# Reshaping a minibinder against an ASCH domain protein

The target was an ASCH domain-containing protein from Sphingomonadaceae. Its site spanned loops, strands and helices, mixing acidic side chains with nonpolar patches.

Target sequence: MMHPSVSALWQHYRQLHPDAPPGLPPVEHFCDNQAEADQCAQLVVQGIKQATSSALVAYRIAQEALPQAGHLVIITSWAGEAKAIIRTHTVTLCRFGDVSARFAWLEGEGDRSLASWRAAHRAFWTRTLAGTGQVVDDDLQVVCEMFDTVLIAPPA

Starting minibinder, 82 residues: MRARRLIIGSFTKEGGRVVPGAPFLEEVPPGRYLIISETRRRTLDVDDPEAFRRAVEAARALAEELDDDVPVYIVRQGPAAQ

Modelled complex:
């Protein structure tokens, strides 16, 4: 059952943006656990987290199109409580080994360093892609998204 | 790190025997999950641990029906539809 804050935040967005479509955009949390998902949602609310990354192979397995500039996503906590609406403005495809220190800083996780980004993402994809046979090395194709936060849910 | 395309686990038939690709995640958020292969797909709602166990068994059953080396994945799609 979807948390009622999701539709509430979407209605607020539509009030501010008369041209918005009536249907909900995708609703997602970050990460694969509660602590990190909640932390990442808060980083978005704080304006610290301005980017996110995915493995290309995950899109291929799910048979889903890549994100595009202009796409909206409602960001939630692990439990599904709406925290923000983000709008993608830039999507690039690059090798894991080529992700820049600037992108790591924009993604805003950990201490925002490239070293921390690489360690955390290598660990994340090693466990989340384990069943695919994908080796997580410098050649892993990464979907790098940069976004703006366009609405923040009111404090609880 | 985005979770919408989070791969929870997989099954593949090897030598006529279905085996998991890696240990499955044991705890997943409530929501809609996709059981998917190249030729089949099935959506399930997962709202408790028993529902998750049924999703895992459905994925295993689909893998039993497919040819060797055709993987079946369980993928998070998003929150429950309703």

All structures and binding outcomes here were computed, and none was measured in an assay. Each trial mutated the best binder so far, called the current lead, and its mutations were carried forward only if the variant took the lead.

## The N-terminal loop and its neighbours

Trial 1 changed arginine 5 to leucine and arginine 76 to lysine. The predicted effect on affinity was beneficial, and the variant became the current lead. Leu5 gave up salt bridges to target Glu28 and Glu64 but added target Ala62 to its packing, while Lys76 kept the hydrogen bond to target His29. Nonpolar contact may have offset the lost charge pairing, though neither mutation was tested alone.

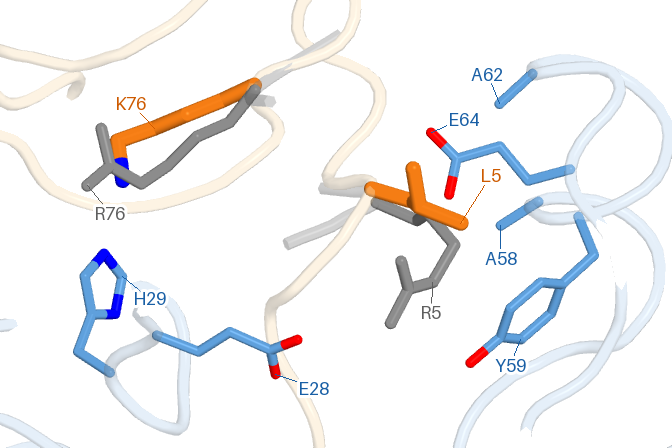
Arginine 5 to leucine and arginine 76 to lysine, old side chains gray and new orange, with target Glu28, His29, Ala62 and Glu64 in blue. Each close-up shows one of several predicted models, with close polar atoms joined by dashes; a bond that most other predictions lack is treated as absent in the text.

Trial 2, alanine 3 to tyrosine with leucine 25 to threonine, greatly weakened predicted binding. Tyr3 added target His29 to alanine's contacts with Phe30 and Cys31, and Thr25 lost a faint contact with target Arg127 and Thr128. The ring may have been too bulky so near the target loop.

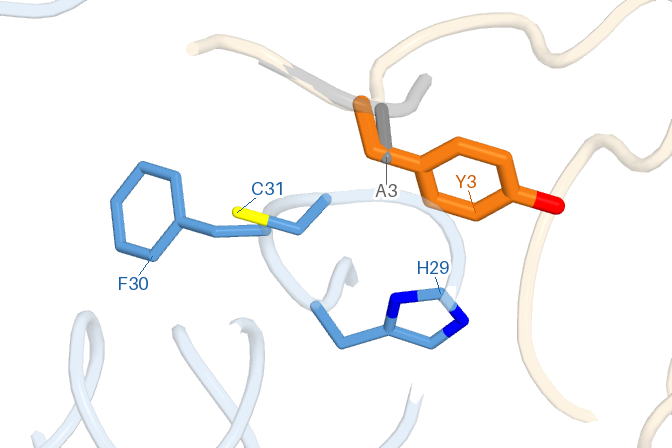
Alanine 3 to tyrosine beside target His29, Phe30 and Cys31.

Trial 3 combined isoleucine 7 to proline, isoleucine 36 to leucine, leucine 66 to threonine and lysine 76 to arginine. In the model it performed worse than the current lead. Leu36 lost target Gln63, Arg76 still bonded to target His29, and position 66 stayed off the interface. Pro7 packed more firmly on the target, but proline lacks a backbone NH and may have disturbed its strand.

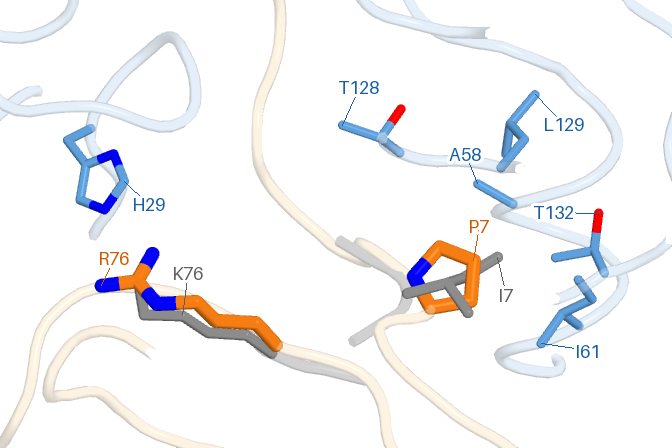
Isoleucine 7 to proline and lysine 76 to arginine, with target His29, Ile61, Leu129 and Thr132.

## The rim of the site

Trial 4 changed glycine 21 to isoleucine and glutamine 77 to arginine. Predicted affinity went up, and both were kept. Ile21 rested against target Gly131, which glycine had only grazed, and Arg77 turned a hydrogen bond with target Glu64 into a salt bridge. Either the added packing or the complementary charge could have helped.

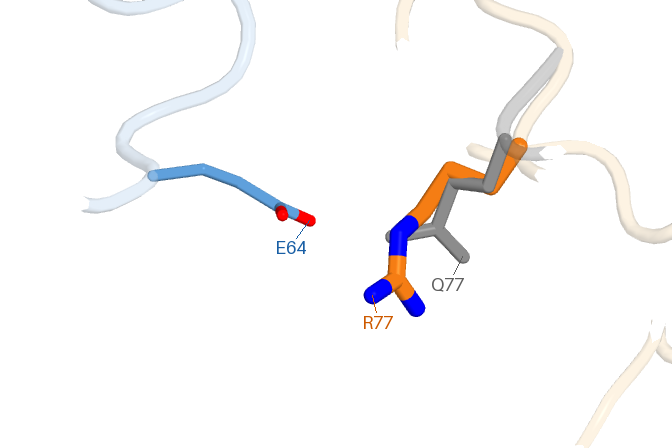
Glutamine 77 to arginine beside target Glu64.

With glutamate 27 to glutamine and glutamate 38 to aspartate, in trial 5, the binder was predicted to bind about as tightly, so the current lead stayed. Gln27 let go of target Asn33 and Gln34, while Asp38 gained a backbone hydrogen bond to target Gln63. These changes may have cancelled out or mattered little.

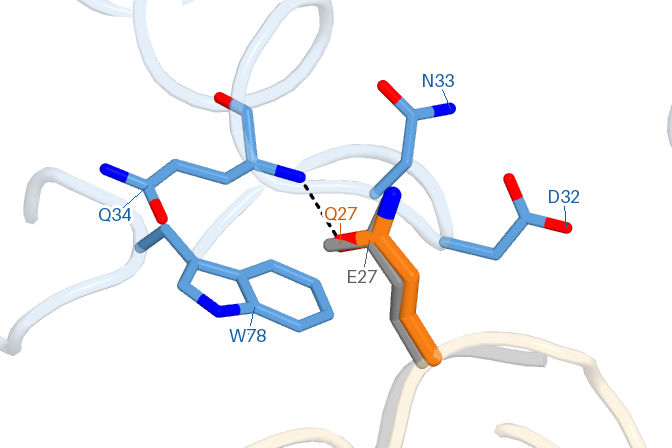
Glutamate 27 to glutamine near target Asn33, Gln34 and Trp78.

Trial 6, valine 28 to leucine with leucine 34 to valine, appeared detrimental to modelled binding. Leu28 lost a marginal contact with target Trp78, and the shorter Val34 no longer reached target Ala62. Binder Leu25 also left target Arg127 and Thr128, so thinner packing was a plausible cause.

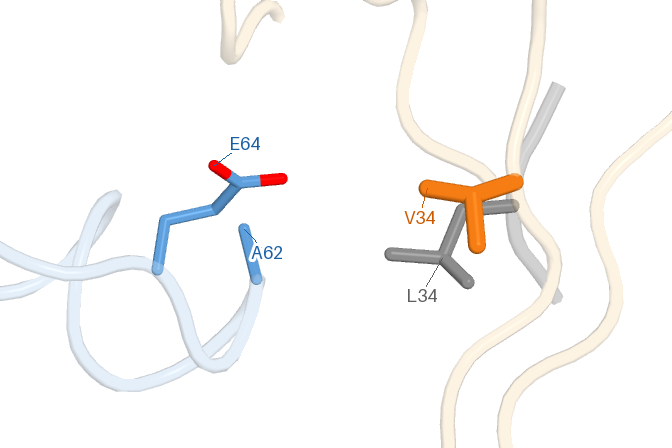
Leucine 34 to valine near target Ala62 and Glu64.

## The acidic patch and the adjoining helix

Trial 7 changed leucine 5 to phenylalanine, alanine 22 to isoleucine and leucine 25 to valine. The computed effect on affinity was unfavourable. Phe5 met the same target residues as leucine, so its ring found no new partner. Ile22 lost target Ala130, and Val25 lost target Arg127 and Thr128, which may have loosened that edge.

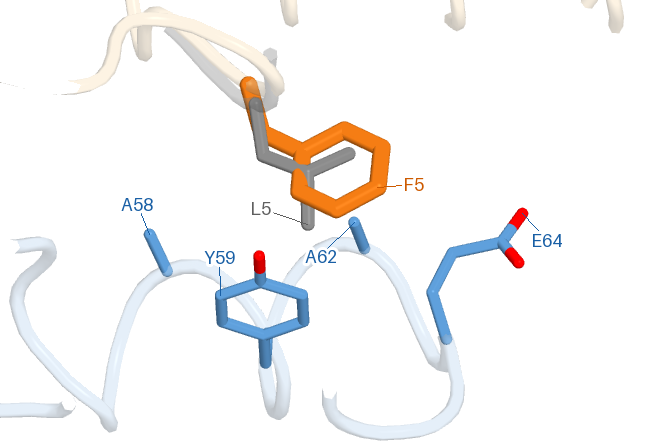
Leucine 5 to phenylalanine among target Ala58, Tyr59, Ala62 and Glu64.

In trial 8, arginine 4 to leucine and glutamate 38 to arginine sharply weakened predicted binding. Arg4 had formed salt bridges with target Glu28 and Glu64, whereas Leu4 lay against target Ala58 and Tyr59. Position 38 only brushed the target either way, making the lost charge pairing the likelier cause.

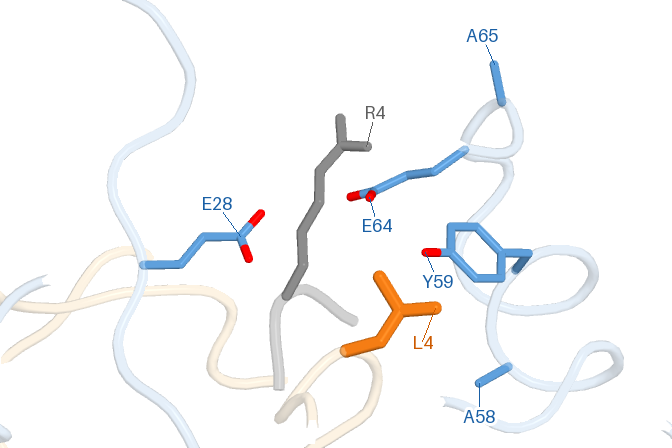
Arginine 4 to leucine, with target Glu28, Ala58, Tyr59 and Glu64.

Trial 9 combined arginine 2 to glutamate, leucine 6 to phenylalanine, serine 10 to histidine and tyrosine 73 to isoleucine. It was predicted to perform far worse than the current lead. The variant could not be placed reliably on the target, so its contacts were unknown. Arg2 had paired with target Glu28 and Glu145, which would probably repel a glutamate, although the other mutations may have contributed.

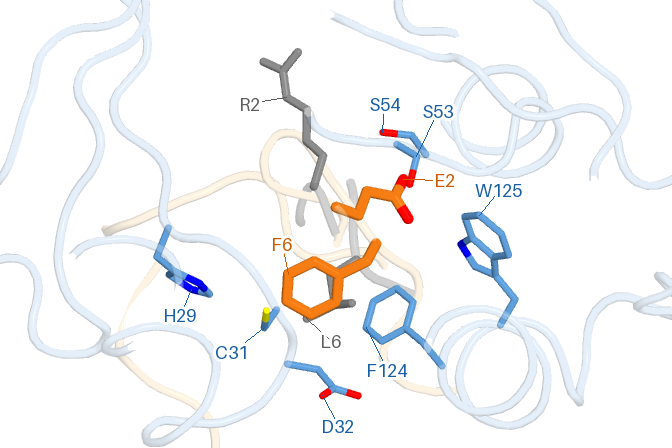
Arginine 2 to glutamate and leucine 6 to phenylalanine, with target Asp32, Ser53 and Phe124.

Trial 10 paired arginine 4 to leucine with arginine 77 to isoleucine, and predicted affinity went down. Leu4 touched target Glu28 but could form no salt bridges, and Ile77 lost target Glu64. Nonpolar side chains seemed poor partners for these carboxylates.

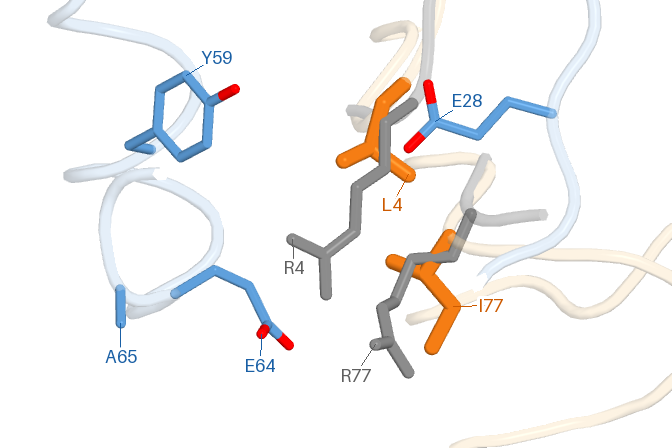
Arginine 4 to leucine and arginine 77 to isoleucine near target Glu28 and Glu64.

## The binder's strands and outer loops

With serine 10 to threonine, aspartate 47 to proline, alanine 51 to serine and valine 75 to isoleucine, in trial 11, the binder was predicted to bind more tightly and became the current lead. Thr10 settled against target Gly131, and Ile75 reached target Ala62. Pro47 gave up a hydrogen bond to the backbone of target Met1, and position 51 made no lasting contact. The slightly larger side chains at 10 and 75 may have filled small gaps.

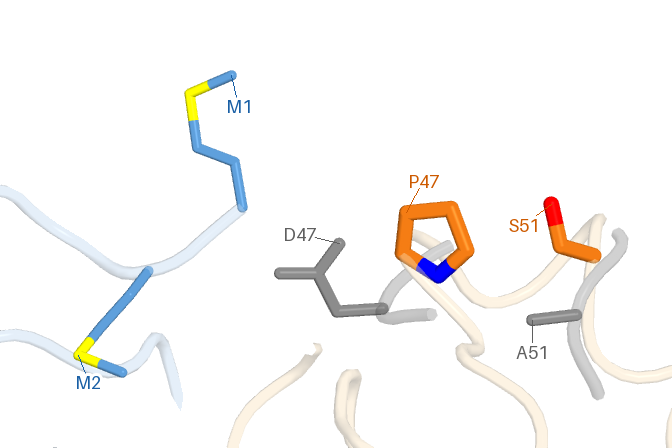
Aspartate 47 to proline and alanine 51 to serine, with target Met1 and Met2.

Trial 12 changed leucine 5 to glutamine, glutamate 27 to asparagine and alanine 80 to leucine. The set appeared beneficial to computed binding and was carried forward. Gln5 still lay against target Ala58, Tyr59 and Ala62 and added a hydrogen bond to target Glu64, which may suit this partly polar surface. Asn27 kept only a light touch on target Trp78, and position 80 remained peripheral.

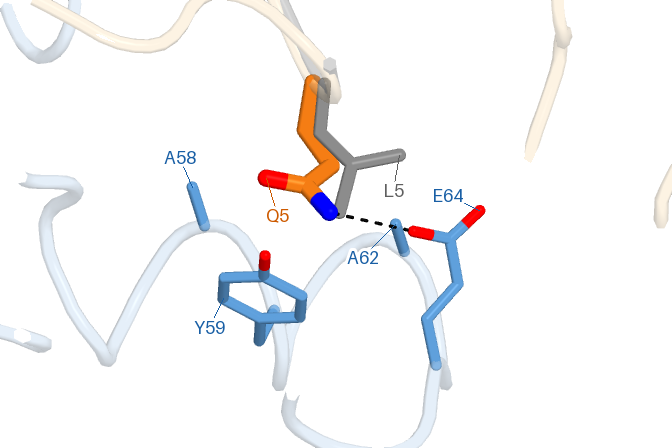
Leucine 5 to glutamine among target Ala58, Tyr59, Ala62 and Glu64.

Trial 13 changed lysine 76 to proline and arginine 77 to glutamate. The predicted effect on affinity was strongly detrimental. The hydrogen bond to target His29 and the salt bridge to target Glu64 vanished, and the binder shifted on the site. Proline may have distorted the strand, while glutamate brought a negative charge to an acidic surface.

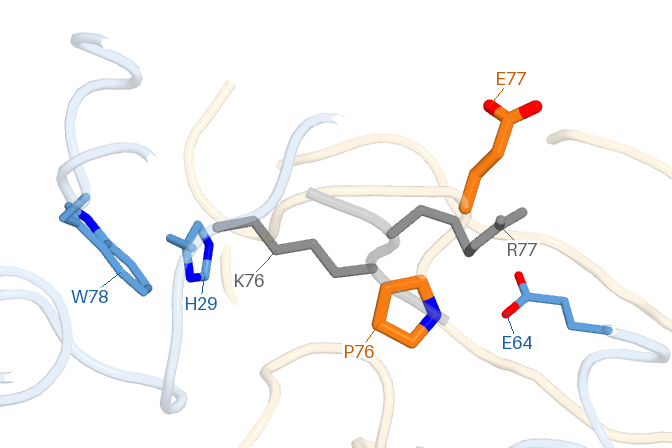
Lysine 76 to proline and arginine 77 to glutamate, with target His29 and Glu64.

## Along the binder's N-terminus

Trial 14, methionine 1 to tryptophan, leucine 6 to isoleucine and glutamine 82 to lysine, greatly weakened modelled binding. Trp1 lost methionine's backbone hydrogen bonds to target Cys31 and Glu109 and its packing against target Ala120 and Phe124. Ile6 traded target Thr128 for Cys31, and Lys82 gained a backbone bond to target Met1. Binder Arg2 and Ala3 also lost contacts, suggesting that the large ring displaced the loop.

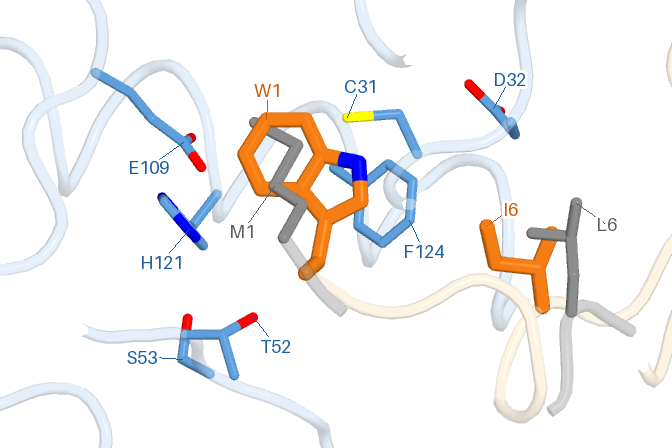
Methionine 1 to tryptophan and leucine 6 to isoleucine, with target Cys31, Glu109, His121 and Phe124.

Trial 15, arginine 4 to lysine with leucine 80 to serine, performed worse than the current lead in the prediction. Although still positive, Lys4 made no salt bridge to target Glu28 or Glu64. Ser80 gained a hydrogen bond to the backbone of target Met1. Spanning the carboxylates may require arginine's longer reach and broad guanidinium group.

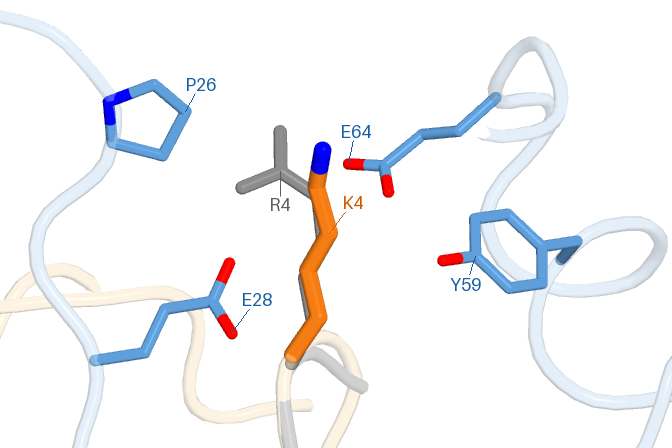
Arginine 4 to lysine near target Glu28, Tyr59 and Glu64.

Trial 16 changed arginine 4 to serine and arginine 77 to glutamine, and predicted affinity fell. Salt bridges gave way to hydrogen bonds, from Ser4 to target Tyr59 and from Gln77 to target Glu64. Neutral polar groups apparently could not stand in for the arginines.

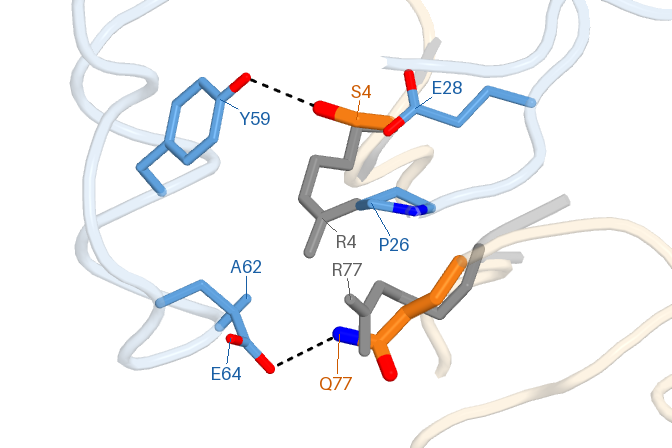
Arginine 4 to serine and arginine 77 to glutamine, with target Glu28, Tyr59 and Glu64.

With alanine 3 to valine, isoleucine 21 to proline and alanine 22 to methionine, in trial 17, the binder was expected to bind far less tightly. Val3 lost target Cys31, Pro21 lost target Gly131, and Met22 left target Ala130. As with tyrosine, extra bulk at position 3 may have been hard to accommodate, though it was never tested alone.

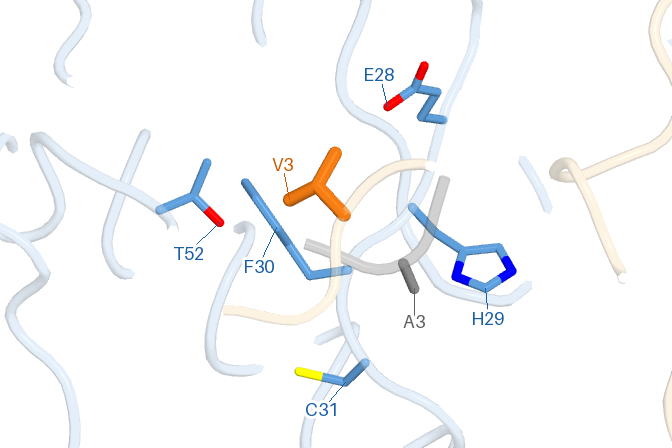
Alanine 3 to valine beside target His29, Phe30 and Cys31.

Trial 18, methionine 1 to phenylalanine, leucine 34 to alanine and isoleucine 36 to leucine, appeared highly detrimental to predicted binding. Phe1 kept the backbone bond to target Cys31 but lost those to target Glu107 and Glu109. Binder Arg2 lost its backbone pairing with target Ser53, as in the tryptophan variant, again suggesting that a rigid ring fitted less well than flexible methionine. Ala34 and Leu36 also lost contact with target Ala62 and Gln63, respectively.

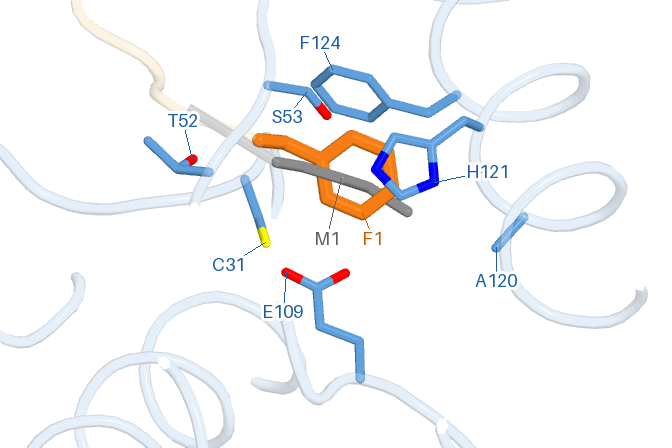
Methionine 1 to phenylalanine among target Cys31, Glu109, His121 and Phe124.

Trial 19 changed glutamine 5 to arginine, valine 28 to arginine and isoleucine 36 to valine. The computed effect on affinity was strongly unfavourable. Arg5 formed a salt bridge with target Glu64, but Val36 lost target Ala62, Arg28 found no stable partner, and binder Met1 and Arg2 each lost some contact. Another arginine may have crowded an already basic loop, though the contacts did not settle the cause.

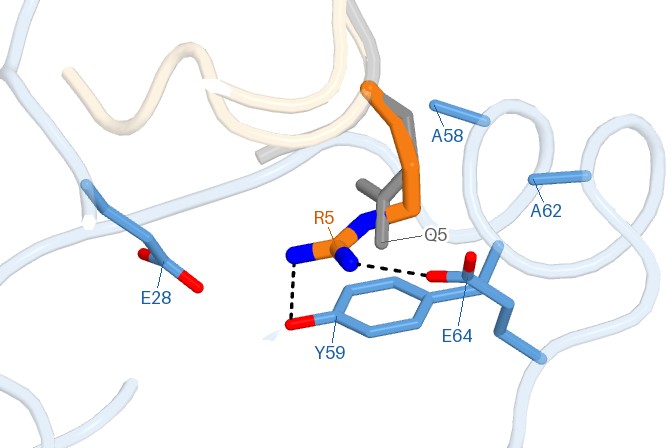
Glutamine 5 to arginine near target Glu28, Tyr59, Ala62 and Glu64.

## The whole interface

The best design was the lead from trial 12, predicted to bind far better than the start. Its new residues were Gln5, Thr10, Ile21, Asn27, Pro47, Ser51, Ile75, Lys76, Arg77 and Leu80.

Final sequence: MRARQLIIGTFTKEGGRVVPIAPFLENVPPGRYLIISETRRRTLDVPDPESFRRAVEAARALAEELDDDVPVYIIKRGPLAQ

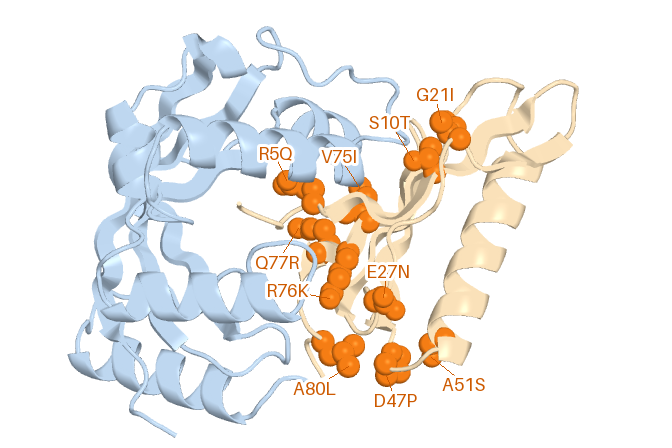
The final complex, with the target pale blue, the binder pale orange and side chains that differ from the start as orange spheres.

The predictions favoured an interface carried by the binder's N-terminal residues, although mutations always came in groups and each preference is an inference. Position 1 suited a flexible methionine against target Cys31, Ala120, His121 and Phe124, and position 3 a small alanine. Arginines at 2 and 4, supported by another at 77, matched the acidic patch of target Glu28, Glu64 and Glu145. Position 5 suited an uncharged side chain that could both pack and hydrogen bond, and position 76 a hydrogen bond donor for target His29.

Around that core, the predictions favoured modest packing groups: isoleucines at 36 and 75 against target Ala62, and Thr10 and Ile21 against target Gly131. They disfavoured variants with aromatic rings at position 1, bulk at 3, replacements for Arg4, glutamates facing the acidic patch, prolines in the contacting strands, or thinner packing at the rim.